# Designing a minibinder for kanamycin kinase

This site on kanamycin kinase, from an unclassified Anaerococcus, poses a problem of mixed chemistry. Its largely helical surface sets leucines and tyrosines among charged residues, so a binder must cover nonpolar atoms while leaving polar groups with a partner or access to water.

Target sequence: MDKEYNLKKYLSSHTKEENYKLGLKFGEYLRNIHQNKAKNNINSYDLFNTKSNYLFYRHGLSDDIGDNDYILVDYINQNKHLTKNIESKRIIGQVNFENILLDDDNNFLIINKENFLYGDPTFDFTNINKISKISEDFSKACYKSYFLDKKAPIKFFRLLAMYQAYIILEDIVNKRDGSDRYLTDDEFEYLLKTYDHFNNIIPRRIKESN

Starting binder, 72 residues: MRRYRRRLTPEERERIREILRQYPDVRSPEAREALQRIAEDPDATIREFQEAMKLLEQSQDLPVLAALMQVP

All structures and outcomes here reflect how a computational model sees the interface, and none was measured. Each design is made from, and compared with, the best so far, called the reference. Swapped residues belong to the binder, and the partners they touch belong to the target.

Design 1. L62W replaces a leucine in binder helix 4 that rests against the target's Leu47 and Thr50. Predicted affinity falls. Tryptophan keeps both partners and reaches Lys51, but the backbone of binder Gln50 loses its hydrogen bond to Tyr54. The larger ring may shift how the binder sits.

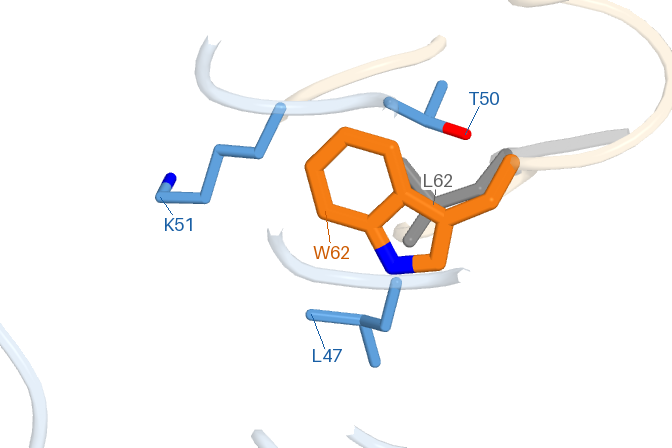
L62W beside target Leu47, Thr50 and Lys51, with the old side chain gray, the new one orange and target residues blue. Throughout, dashed lines are the polar contacts of just the one model drawn; the text counts only contacts that most of the models share.

Design 2. K54H/L62W pairs the same tryptophan with a swap of Lys54, which hydrogen-bonds to target Ser179 and, through its backbone, to Tyr54. Predicted binding is greatly reduced. Histidine retains only the backbone bond, and binder Glu57 loses its salt bridge to Lys51. These losses probably outweigh any relief from removing a positive charge near target Arg58.

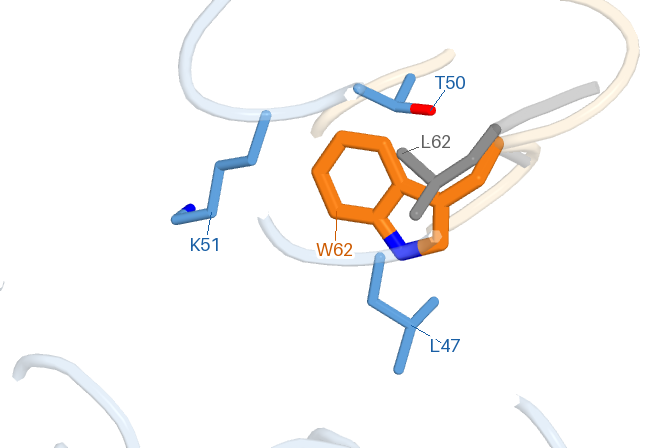
L62W with target Leu47, Thr50 and Lys51.

Design 3. Q50M changes a helix 3 glutamine that hydrogen-bonds to target Tyr54 and lies against Arg58 and Leu61. Predicted binding is essentially unchanged. Methionine contacts Tyr57 and Leu61, while the binder's Tyr4 and Arg47 let go of Asp177. Nonpolar packing may roughly repay the lost hydrogen bonds.

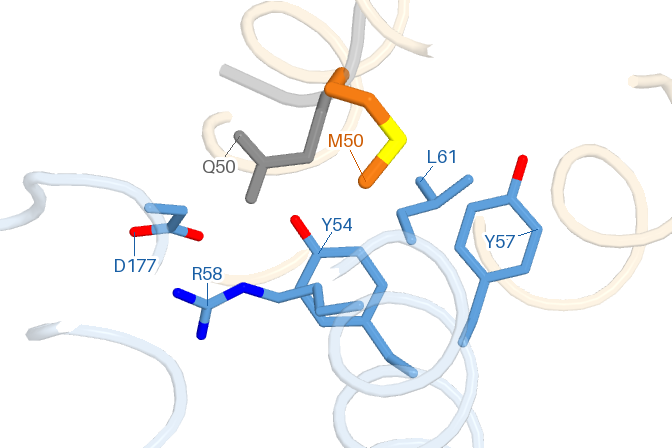
Q50M among target Tyr54, Tyr57, Arg58, Leu61 and Asp177.

Design 4. M53F/P72I alters Met53, which spans target Tyr54 and Tyr57, and the terminal Pro72, which grazes Tyr57. By the model, this design is about as likely to bind as the reference. Phe53 touches only Tyr54, whereas Ile72 meets both rings, so one swap may compensate for the other.

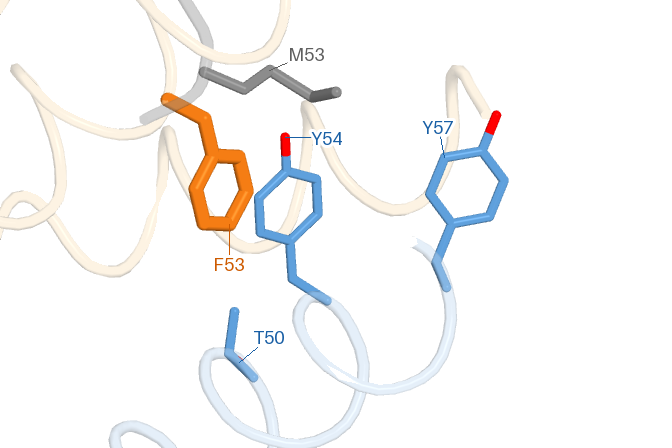
M53F near target Thr50, Tyr54 and Tyr57.

Design 5. Q50V returns to the glutamine beside target Tyr54, Arg58 and Leu61. Predicted affinity rises, and this design becomes the reference. Valine preserves the backbone bond to Tyr54 and the contact with Arg58, and binder Met1 now touches Ser62. A compact nonpolar group may fit here without the cost of immobilizing a long polar side chain.

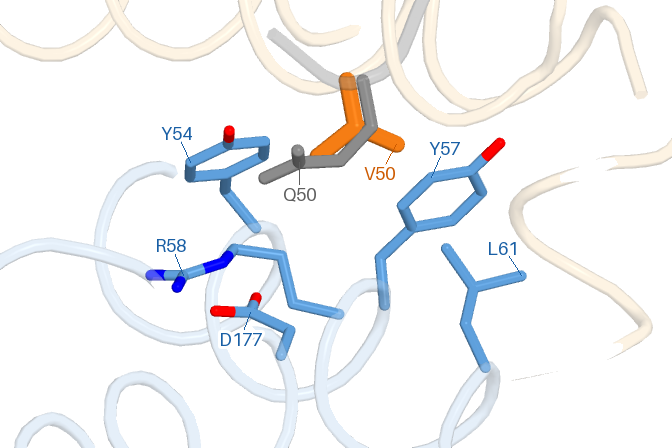
Q50V among target Tyr54, Tyr57, Arg58, Leu61 and Asp177.

Design 6. M1S/E57D changes Met1, next to target Ser62, and Glu57, which forms a salt bridge with Lys51 and leans on Tyr54. Predicted binding is improved, and both swaps are carried forward. Ser1 hydrogen-bonds to the backbone of Leu61. Asp57 keeps the glutamate's contacts and adds a bond from its own backbone to Lys51, despite lying near negatively charged Glu170. Either new bond could explain the gain.

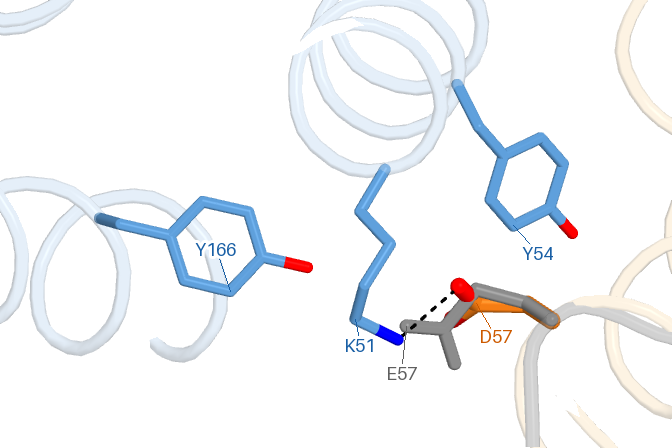
E57D with target Lys51, Tyr54 and Tyr166.

Design 7. M69F puts a ring in place of a methionine lying against target Asn53 and Tyr54. Predicted affinity holds about level. Phenylalanine adds Tyr57, but binder Pro72 loses that same partner and Leu65 leaves target Thr50. Packing seems to be redistributed with little net benefit.

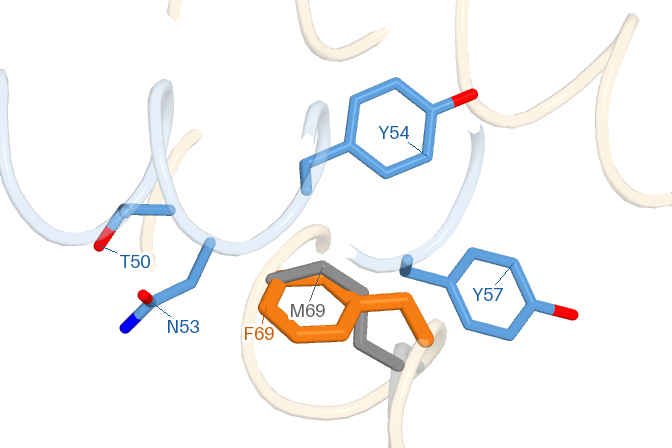
M69F beside target Thr50, Asn53, Tyr54 and Tyr57.

Design 8. R3Q replaces a loop arginine that bonds to the backbone of target Gly60, touches Leu61 and forms a salt bridge with Asp63. Predicted binding is much the same. Glutamine keeps all but the salt bridge, which suggests that this charge pair contributes little, as is common where water competes.

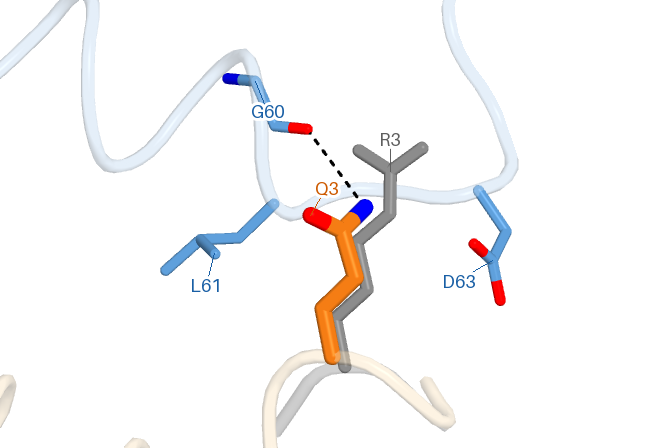
R3Q with target Gly60, Leu61 and Asp63.

Design 9. A66R lengthens a helix 4 alanine that scarcely reaches target Thr50. The swap is expected to leave affinity about where it is. Arginine hydrogen-bonds to Thr50, but ordering its flexible chain may cost as much as the bond returns.

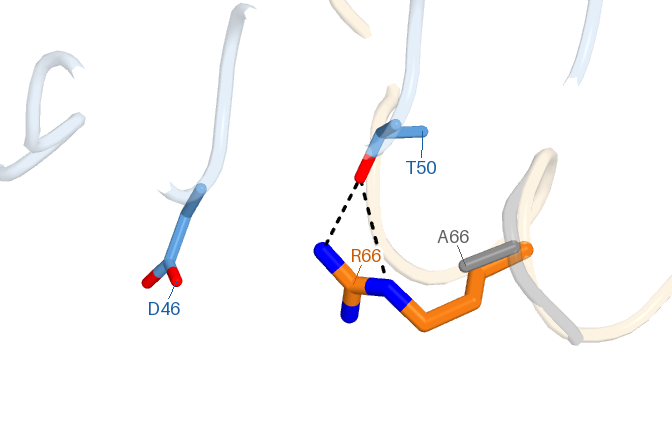
A66R near target Asp46 and Thr50.

Design 10. M53F, now alone, replaces the methionine spanning target Tyr54 and Tyr57. Predicted affinity falls sharply. Phenylalanine again misses Tyr57, and target Tyr54 also loses its bond to the Lys54 backbone and its packing with Asp57, both on the binder. A rigid ring probably cannot adapt to both tyrosines as methionine does. Ile72 may mask this in design 4, although other positions differ too.

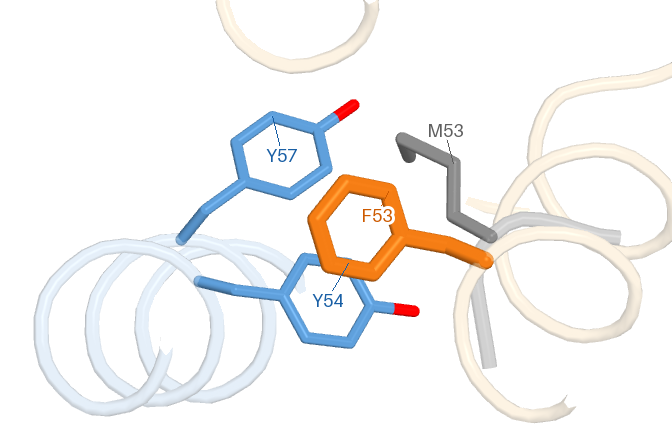
M53F with target Tyr54 and Tyr57.

Design 11. A66E places an acid at the alanine on the edge of target Thr50. Predicted binding is effectively unchanged. Glutamate hydrogen-bonds to Thr50, as arginine does. Since opposite charges fare alike, this position appears to be peripheral.

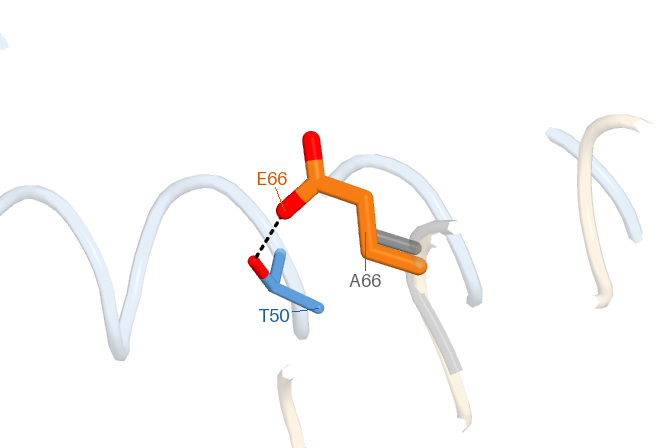
A66E beside target Thr50.

Design 12. V50W/M69Q changes Val50, whose backbone bonds to target Tyr54, and Met69, which contacts Asn53 and Tyr54. The design is far less likely to bind, by the model. The binder cannot be placed reliably, so its new contacts are unknown. Crowding by tryptophan and loss of methionine's nonpolar surface are both plausible causes.

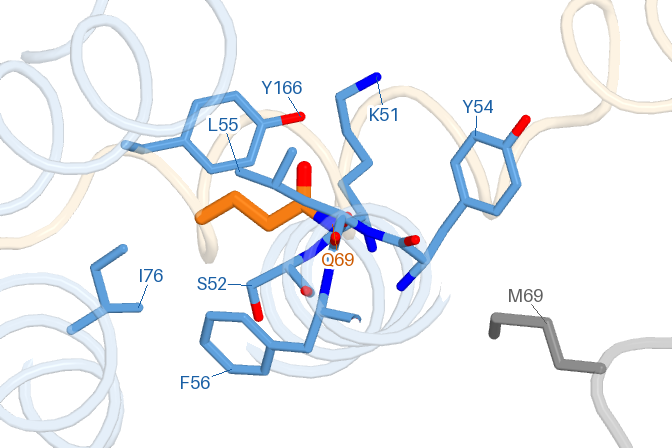
M69Q laid onto the reference pose, with target residues including Lys51, Tyr54 and Leu55.

Design 13. S1R/D57L replaces the serine bonded to the backbone of target Leu61 and the aspartate paired with Lys51. Together the swaps are expected to reduce affinity. Arg1 only brushes Leu61, while Leu57 sits against Lys51 and Tyr54 with neither salt bridge nor backbone bond. Both positions give up polar contacts, so either could be responsible.

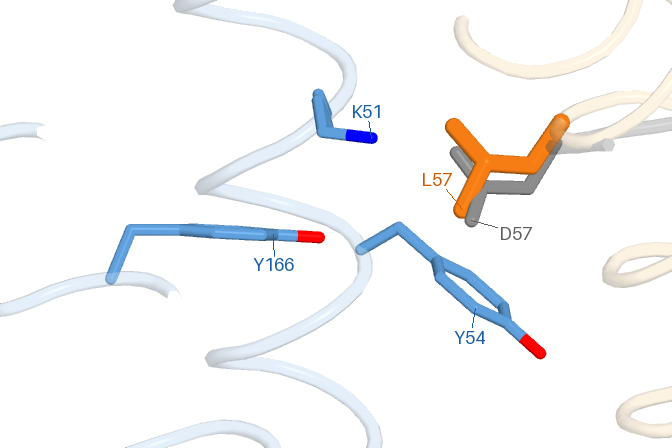
D57L with target Lys51, Tyr54 and Tyr166.

Design 14. V50S puts a small polar residue in place of the valine whose backbone bonds to target Tyr54. Predicted affinity falls steeply. No dependable arrangement of the complex emerges, leaving no contacts to explain the result. Serine has the same backbone groups, so valine's nonpolar bulk may be what is missing.

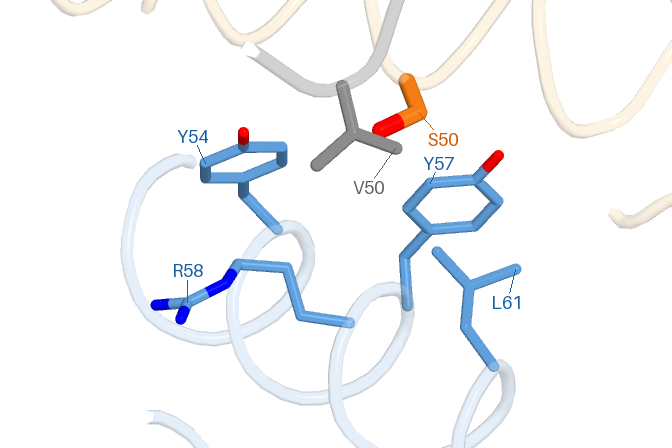
V50S with target Tyr54, Tyr57, Arg58 and Leu61.

Design 15. P72T changes the terminal proline, which in this reference rests on target Tyr57. By the model, the design is more likely to bind, and it becomes the reference. Threonine hydrogen-bonds to Tyr57, although binder Leu62 loses touch with Lys51. Tyrosine offers a hydroxyl as well as a ring, and a polar partner may suit it at the end of the binder chain.

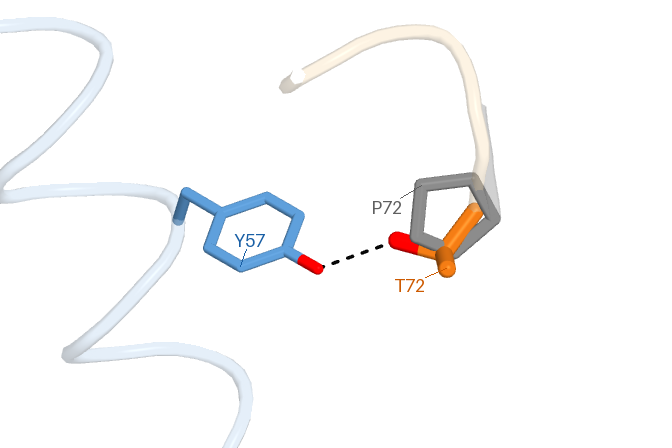
P72T beside target Tyr57.

Design 16. Q60M replaces a loop glutamine that touches Leu117 and bonds to the backbone of Tyr118 on a target strand. Predicted affinity hardly moves. Methionine contacts Leu47, Lys51, Leu117 and Tyr118, but the hydrogen bond disappears, as does the one from binder Arg47 to Asp177. Broader packing apparently just offsets these losses.

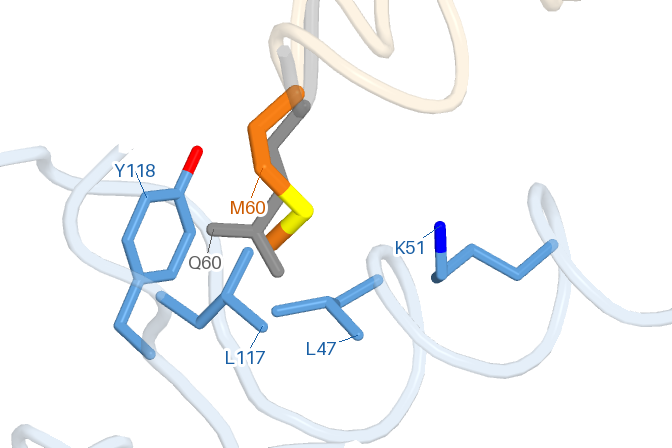
Q60M among target Leu47, Lys51, Leu117 and Tyr118.

Design 17. V50F introduces an aromatic ring at the valine linked by its backbone to target Tyr54. Predicted binding is strongly reduced. Phenylalanine reaches Tyr57 and Leu61, but the backbone bond is gone and binder Tyr4 parts from Asp177. Although binder Lys54 gains a salt bridge to Asp177, the ring probably disturbs the surrounding fit.

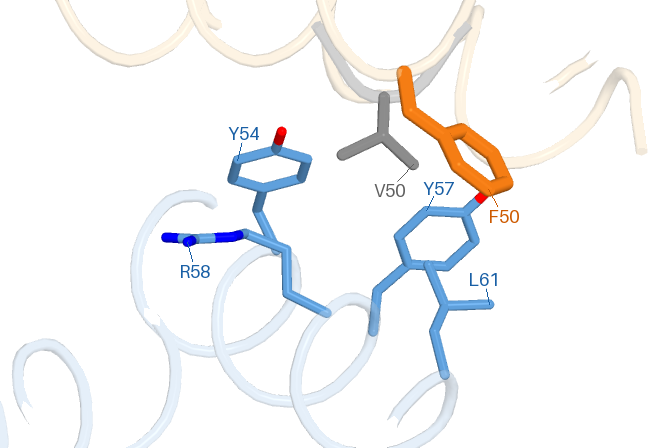
V50F with target Tyr54, Tyr57, Arg58 and Leu61.

Design 18. L65H/T72L alters Leu65, which lies against target Thr50 and Tyr54, and the threonine bonded to Tyr57. The pair is expected to reduce affinity greatly. His65 keeps the same neighbors, Leu72 touches Tyr57 without a hydrogen bond, and binder Met53 loses Tyr57. Burying a polar histidine, removing the terminal bond, or both could account for the drop.

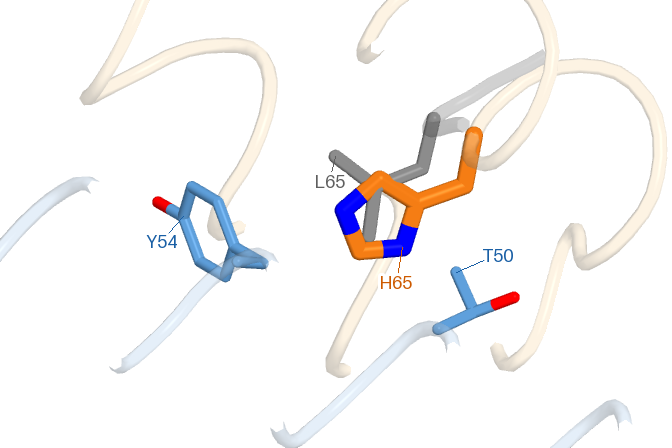
L65H beside target Thr50 and Tyr54.

The best overall is design 15, which carries M1S/Q50V/E57D/P72T. Its interface is confidently modelled, and its predicted binding is greatly improved over the start.

Final sequence: SRRYRRRLTPEERERIREILRQYPDVRSPEAREALQRIAEDPDATIREFVEAMKLLDQSQDLPVLAALMQVT

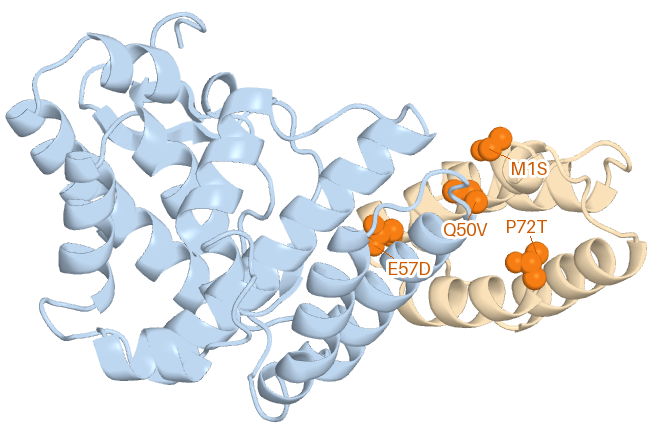
The whole final complex, with the target pale blue, the binder pale orange and side chains that differ from the start as orange spheres.

The predictions favor a binder built around the target's Tyr54 and Tyr57. The binder's Met53, Leu65 and Met69 cover this patch with nonpolar, nonaromatic side chains, the backbones of Val50 and Lys54 bond to Tyr54, and Thr72 gives Tyr57 a polar partner. Binder position 50 does best with compact valine, while flexible glutamine and methionine are tolerated. At binder position 57, an acid facing target Lys51 appears preferable, though it is only ever swapped together with position 1. On the flanks, the binder's Arg3, Tyr4 and Ile46 gather around target Leu61, and its Leu62 meets Leu47 and Thr50.

The predictions argue against serine or an aromatic ring at binder position 50, phenylalanine on its own at 53, tryptophan at 62, and the combination L65H/T72L. Binder positions 3, 60, 66 and 69 accept the single swaps tried, but an added contact there brings no clear predicted gain.